Biochemist: The target is an HhH-GPD domain-containing protein: MLHWFSVDHNDFTKMAAKYGPKLRSALLALPGVGEETADSLLVYVFDQPAFIADKYARNLFSFLGYRRIDTYAKLKRRIKLPANFDDRDAQEFHGLIDEFGKQCKTREQFQKSFLASFSLKNSD

The starting binder is a nanobody, numbered sequentially along its chain: DVQLQESGGGLVQAGGSLRLSCAASGSPIGFIAVGWWRQAPGKEREFVARILLGVSTKLADSVKGRFTISIDSAENTLALQMNRLKPEDTAVYYCFASLFGEYWGQGTQVTVSS

Structure prediction before any mutation:
Amino acid sequence: MLHWFSVDHNDFTKMAAKYGPKLRSALLALPGVGEETADSLLVYVFDQPAFIADKYARNLFSFLGYRRIDTYAKLKRRIKLPANFDDRDAQEFHGLIDEFGKQCKTREQFQKSFLASFSLKNSD
Amino acid sequence: DVQLQESGGGLVQAGGSLRLSCAASGSPIGFIAVGWWRQAPGKEREFVARILLGVSTKLADSVKGRFTISIDSAENTLALQMNRLKPEDTAVYYCFASLFGEYWGQGTQVTVSS
């Protein structure tokens, strides 16, 4: 990964322009880069919006009553960021989920949180 | 499925106030992002305000200090309080929500007379 950036791709703006819509696929093709790392790079390094469907996100959406979201790919497929989101909106979304996940690790803690009122009505 | 229905639009004199409401059915409102966009005649749709995860608000610079966005989770509604209205605020206002995809209301007309 660092070698790829240092030898072939030394300007994040040029790399984003080179790959265009294929930037995510190019990152995934790098050794040791999984989906979470690729999406994190898009958001924090390449200044592009992406949903990072990490463990905190999967826990939060599970507490809210979403089903069949137990893997990165399943949750990533379910959640669409608004078209007007930029990289800073995506970063804020990721950070809020992380902040919540640190405070609410159990369903009991979730049920006491303000987010419980946002739960799906037909879940649980 | 999620359906969004706006209400509260109308004709108001400059300096006046209106409160728009957006009722959601089929899912809780305001989960990922919910907000308002507007479109004036002959212009592209433009961002007005949104709430992220029910807690973080963002407003367009043109409406900061005049508009307030809020969620009533018990009634499953999104509101936009519009104060000190200007003729430039005249537009069709659209509610949007981002859940399993993007959902848009049909729009409600706001007309601000001089």

How does it sit?

Structural biologist: All structures and binding effects here come from computation, so none is an experimental finding. CDR1 and CDR2 lay hydrophobic side chains against target residues including Phe61, Phe93, Leu96 and Phe118. CDR2 also meets the target's acidic Asp89 and Glu92, while CDR3 and part of the framework lie along the target loop around Pro82. Each trial is compared with the parent, the best design so far.

Biochemist: The first mutation is R50V, in CDR2. What does the arginine do?

Structural biologist: It forms salt bridges with target Asp89 and Glu92. With valine, predicted affinity is much lower, and the complex cannot be modelled reliably. A short, neutral side chain presumably cannot reach or compensate those carboxylates.

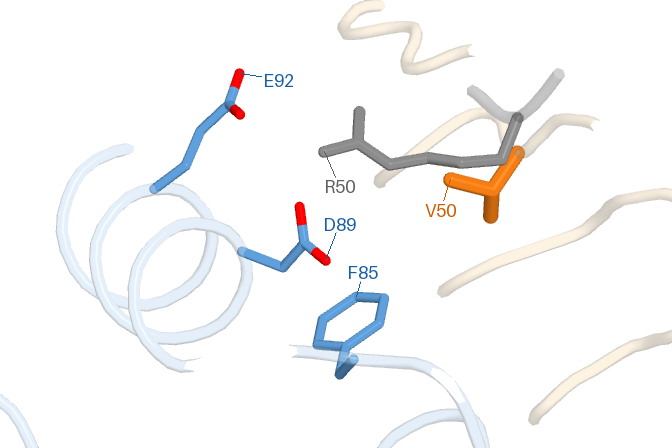
R50V near target Phe85, Asp89 and Glu92, with the old side chain gray, the new one orange and target residues blue. Dashes in these pictures mark polar contacts in a single prediction; the text counts only contacts that most of the models share.

Biochemist: And K58N, also in CDR2?

Structural biologist: Lys58 pairs with target Asp89. Predicted affinity drops sharply. Asparagine only grazes Asp89, and the binder's Arg50 loses its bridge to target Glu92. This acidic patch seems to favor long, positively charged partners.

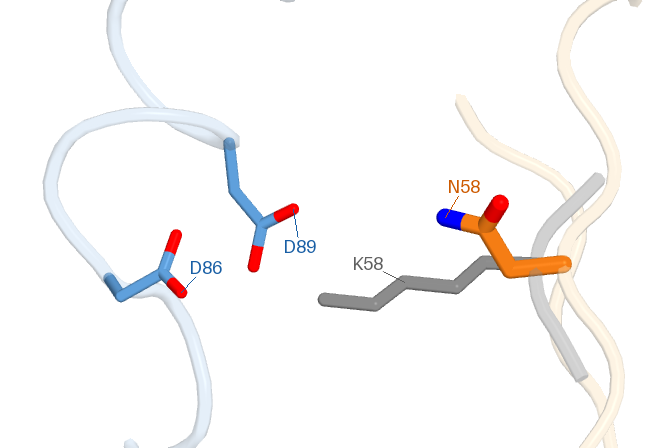
K58N with target Asp86 and Asp89.

Biochemist: What about V55G?

Structural biologist: Val55, in CDR2, rests against target Leu96 and Phe114, both on helices. Glycine gives a far lower predicted affinity and no dependable placement. Removing the side chain probably uncovers that hydrophobic surface and may loosen the loop.

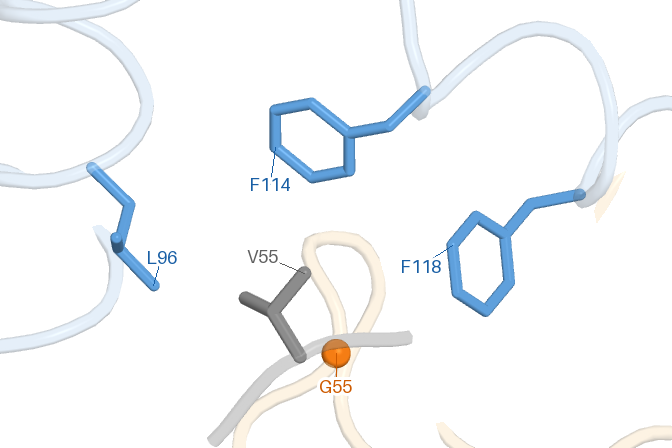
V55G with target Leu96, Phe114 and Phe118.

Biochemist: In CDR1, how does P28A fare?

Structural biologist: Pro28 lies against target Phe118 and Leu120. Predicted affinity is much lower with alanine, and the binding orientation becomes uncertain. Proline's ring offers both a nonpolar surface and a restrained backbone, and either could be what is missed.

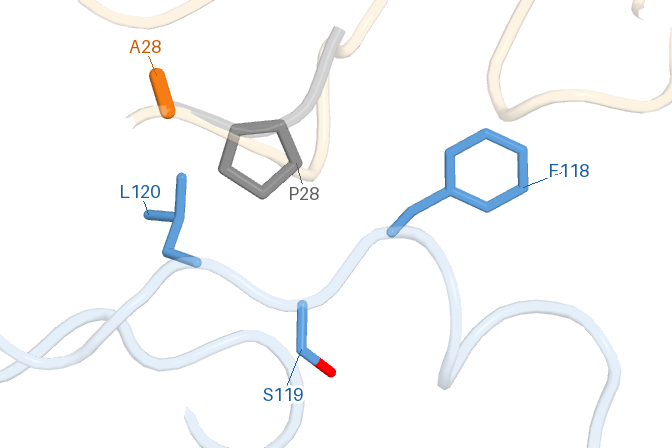
P28A with target Phe118, Ser119 and Leu120.

Biochemist: F31Y adds a hydroxyl in the same loop. What surrounds the ring?

Structural biologist: Phe31 touches target Phe61, Leu64 and Tyr66. The mutation lowers predicted affinity, and tyrosine holds no consistent contact with the target. A longer ring with a polar tip may be awkward to accommodate in these largely nonpolar surroundings.

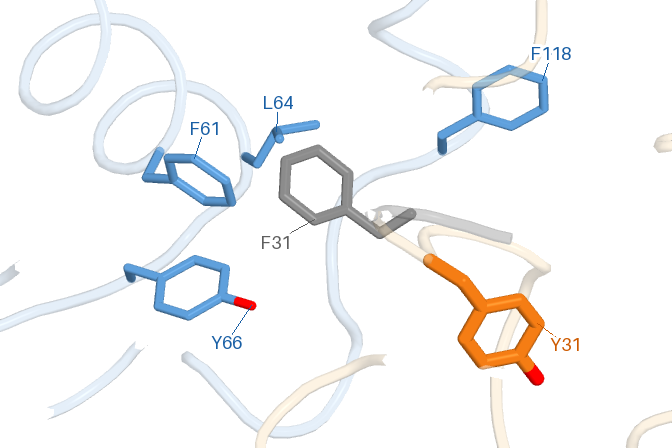
F31Y with target Phe61, Leu64, Tyr66 and Phe118.

Biochemist: What happens in CDR3 with F100K?

Structural biologist: Phe100 leans on target Tyr66 and Arg78. Predicted affinity is lower with lysine, which merely brushes those residues and the target's terminal Ser123 and Asp124. The binder's Pro28 gains a contact with target Lys121. The likely cost is trading a broad aromatic face for a flexible, positive chain beside an arginine.

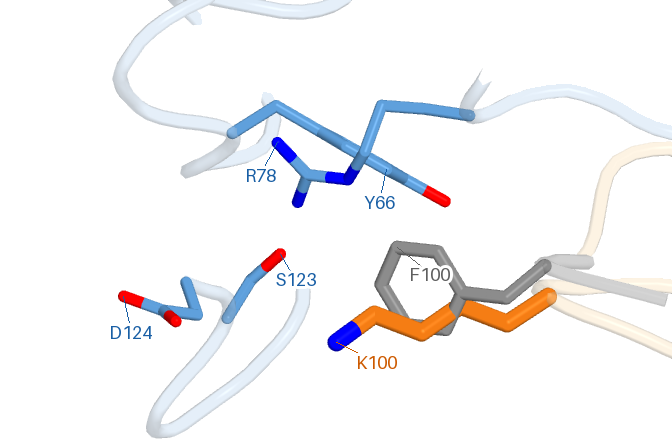
F100K with target Tyr66, Arg78, Ser123 and Asp124.

Biochemist: And F96L, at the base of CDR3?

Structural biologist: Phe96 contacts target Pro82. Predicted affinity is essentially unchanged, and the parent stays. Leucine makes no lasting target contact, so the ring's contribution appears small, perhaps because other binder residues also cover Pro82.

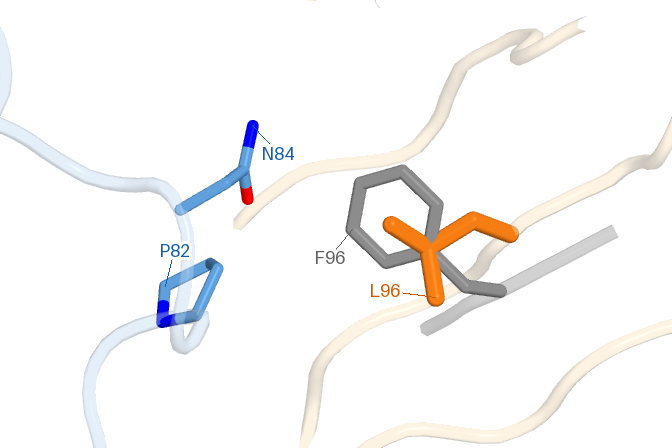
F96L with target Pro82 and Asn84.

Biochemist: Back in CDR2, what does S56F do?

Structural biologist: Ser56 hydrogen-bonds to target Glu92. Phenylalanine leaves predicted affinity far lower, with no trustworthy model of the complex. It cannot donate that bond, and a wholly nonpolar ring probably makes a poor neighbour for the carboxylate.

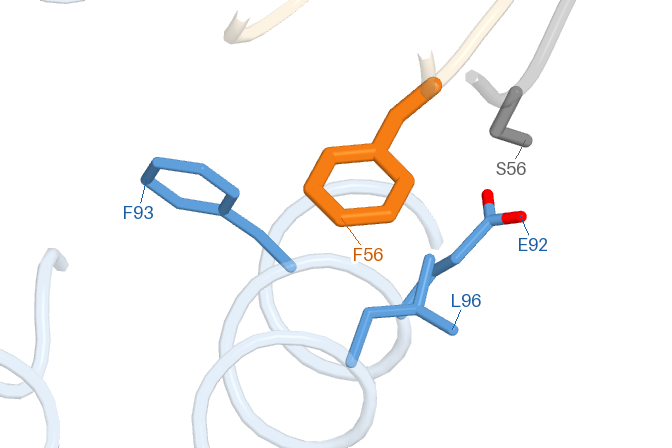
S56F with target Glu92, Phe93 and Leu96.

Biochemist: How about S98I, in CDR3?

Structural biologist: Ser98 hydrogen-bonds to the backbone of target Lys80 and touches Pro82. There is a large fall in predicted affinity, and the binder's position is unresolved. Isoleucine lacks the hydroxyl, and its branched bulk may crowd a close approach to the target loop.

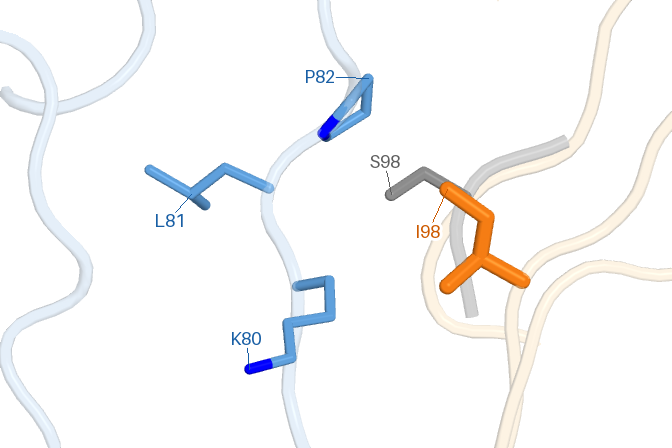
S98I with target Lys80, Leu81 and Pro82.

Biochemist: What does P28T give?

Structural biologist: This replaces the proline against target Phe118 and Leu120, and predicted affinity is lower. Threonine just skims target Lys121. Elsewhere, binder Phe31 loses target Phe61 and Leu64, and binder Ala33 loses target Phe85. Those losses suggest that proline helps position the rest of CDR1.

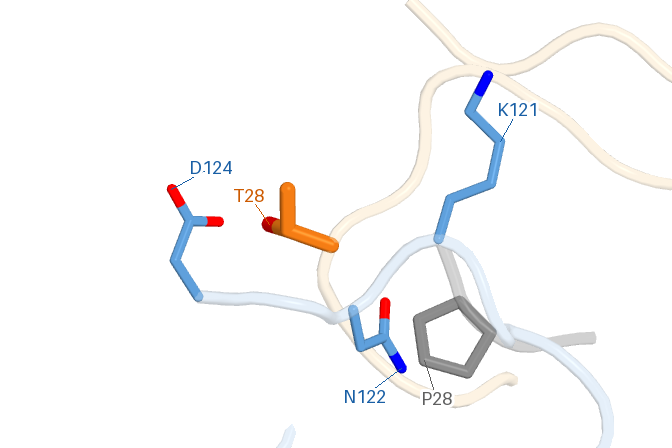
P28T with target Lys121, Asn122 and Asp124, the old binder laid onto the new pose.

Biochemist: L53F puts a ring into CDR2. Where is the leucine?

Structural biologist: Against target Phe93 and Leu96. Predicted affinity comes out much lower, and no reliable arrangement emerges. Both side chains are hydrophobic, so shape is the likelier problem: a wide, flat ring may not fit where leucine does.

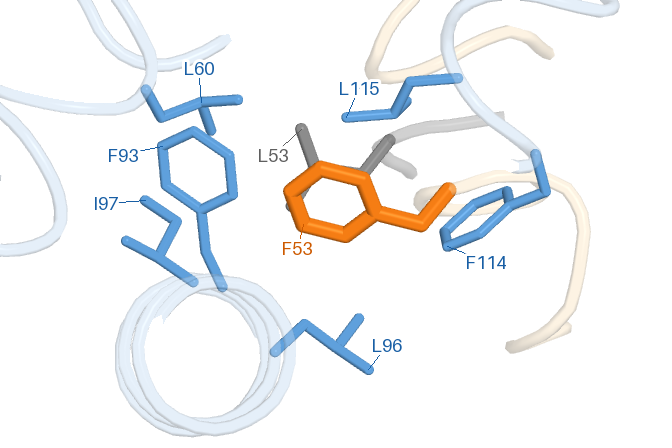
L53F with target Leu60, Phe93, Leu96, Ile97, Phe114 and Leu115.

Biochemist: And S56R?

Structural biologist: It replaces the serine bonded to target Glu92, and predicted affinity is lower. Arginine does form a salt bridge with Glu92, and lies against that residue and target Leu96. The contacts don't explain the drop, though immobilizing a long side chain could offset the gain.

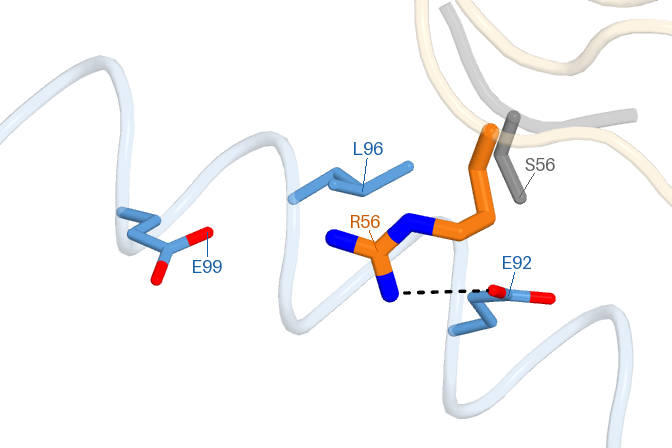
S56R with target Glu92, Leu96 and Glu99.

Biochemist: What about R50S?

Structural biologist: The arginine bridging target Asp89 and Glu92 becomes a small polar residue. As with valine, predicted affinity is far lower and the placement is uncertain. Polarity alone apparently cannot replace arginine's charge and reach.

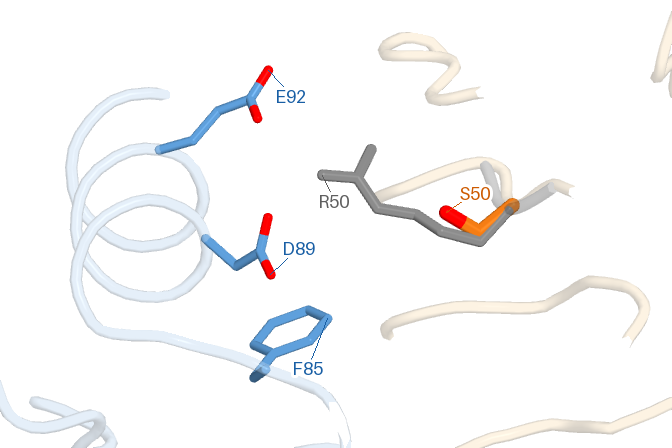
R50S with target Phe85, Asp89 and Glu92, the variant laid onto the earlier design's pose.

Biochemist: How does P28Y compare with the parent?

Structural biologist: With tyrosine replacing the proline on target Phe118 and Leu120, predicted affinity is lower. Only the Leu120 contact survives, and binder Phe31 and Ala33 lose the same partners as with threonine. Small, polar and aromatic replacements all fall short, which points to proline's particular geometry.

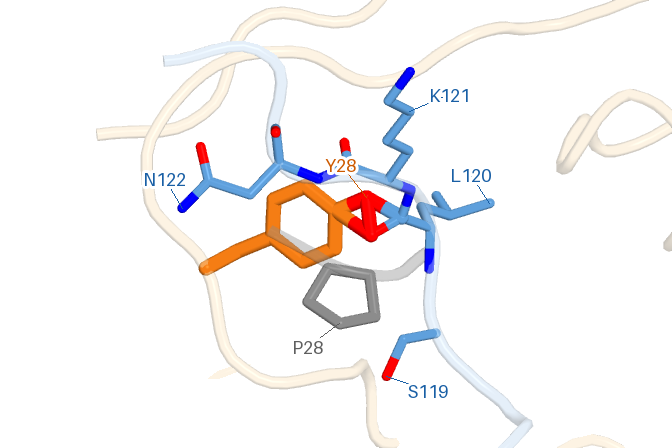
P28Y with target Ser119, Leu120, Lys121 and Asn122, the old binder laid onto the new pose.

Biochemist: What does F31G do?

Structural biologist: It removes the ring touching target Phe61, Leu64 and Tyr66. Predicted affinity is higher, and this design becomes the parent. Glycine has no persistent target contact, and binder Ala33 loses target Phe85, so contacts don't account for the gain. Tyrosine also lost contact but kept the bulk; perhaps CDR1 settles better with less bulk or more backbone freedom here.

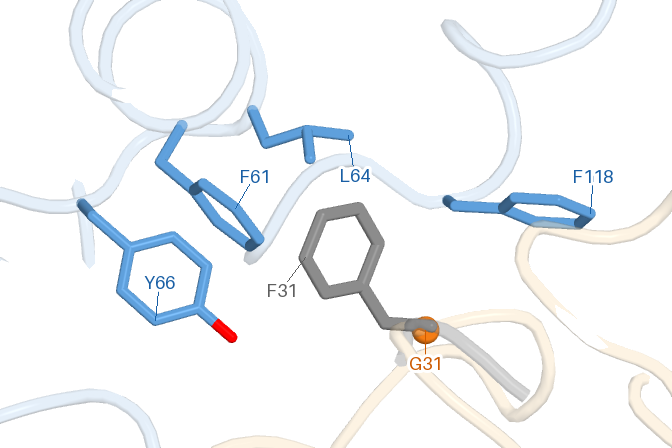
F31G with target Phe61, Leu64, Tyr66 and Phe118.

Biochemist: And I32T, next door, on the parent carrying F31G?

Structural biologist: Ile32 contacts target Phe61, Ile79 and Phe93. Threonine raises predicted affinity and is carried forward too. It only lightly meets target Tyr66, but binder Trp37, Phe47 and Lys58 gain contacts with target Ala83, Asn84 and Asp89, respectively. Meanwhile, binder Pro28 loses target Ser119, Leu52 loses target Glu92, and Arg50 loses its Glu92 bridge. The smaller residue may let the nanobody reseat with its framework closer to the target loop.

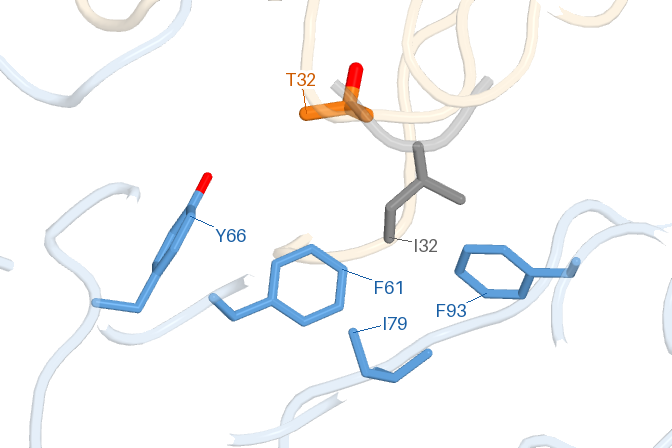
I32T with target Phe61, Tyr66, Ile79 and Phe93.

Biochemist: What about S56Y, on the parent with F31G+I32T?

Structural biologist: Ser56 still hydrogen-bonds to target Glu92. Predicted affinity stays about level, so the parent is retained. Tyrosine hydrogen-bonds to target Asp89 instead and lies against Asp89, Glu92 and Leu96, while binder Arg50 and Ser98 gain contact with target Pro82. Its hydroxyl may be why it is tolerated where phenylalanine is not, but the parents differ, so that comparison is uncertain.

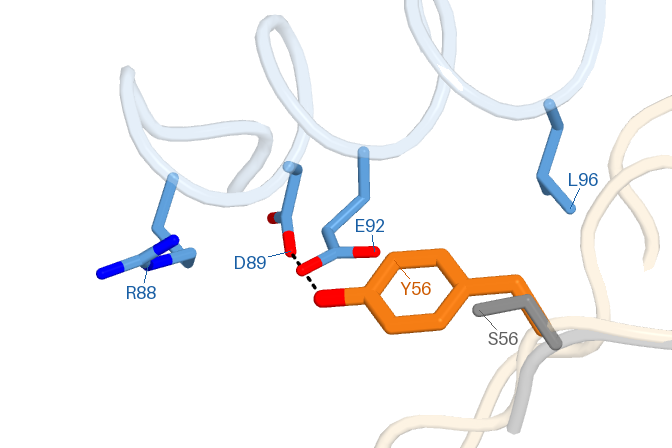
S56Y with target Arg88, Asp89, Glu92 and Leu96.

Biochemist: Which design is best overall?

Structural biologist: F31G+I32T, with a much higher predicted affinity than the start and a confidently modelled interface. Its sequence is: DVQLQESGGGLVQAGGSLRLSCAASGSPIGGTAVGWWRQAPGKEREFVARILLGVSTKLADSVKGRFTISIDSAENTLALQMNRLKPEDTAVYYCFASLFGEYWGQGTQVTVSS

Binder Leu53, Leu99 and Phe100 now cover, between them, the target residues that Ile32 touched at the start: Phe61, Ile79 and Phe93. Leu99 also makes a backbone-to-backbone hydrogen bond with target Lys80, and binder Glu102 forms a salt bridge with that lysine.

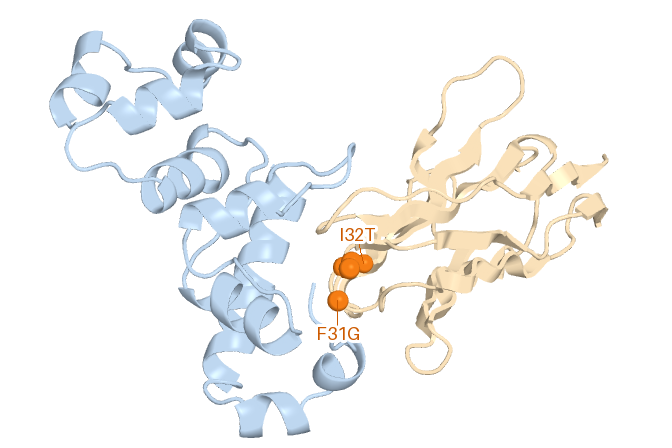
The whole final complex, target pale blue and binder pale orange, with side chains that differ from the start as orange spheres.

Biochemist: So what does this target want from a binder?

Structural biologist: The predictions favor long, positive side chains at binder positions 50 and 58, facing the acidic patch around target Asp89, and a hydroxyl at 56, from serine or, in the improved design, tyrosine. On the hydrophobic surface, they favor Leu53 against target Phe61 and Phe93, Val55 against Leu96 and Phe114, and the aromatic Phe100 beside Tyr66 and Arg78. In CDR1 they favor proline at 28, against target Phe118 and Leu120, with glycine at 31 and threonine at 32, the latter tried only alongside that glycine. Serine is preferred to isoleucine at 98, while 96 accepts phenylalanine or leucine.

They argue against neutralizing 50 or 58, replacing Pro28, stripping the side chain from 55, or putting phenylalanine at 53 or 56, arginine at 56, tyrosine at 31 or lysine at 100. Extra contacts alone do not ensure higher predicted affinity, and trimming CDR1 appears to let the rest of the nanobody fit better.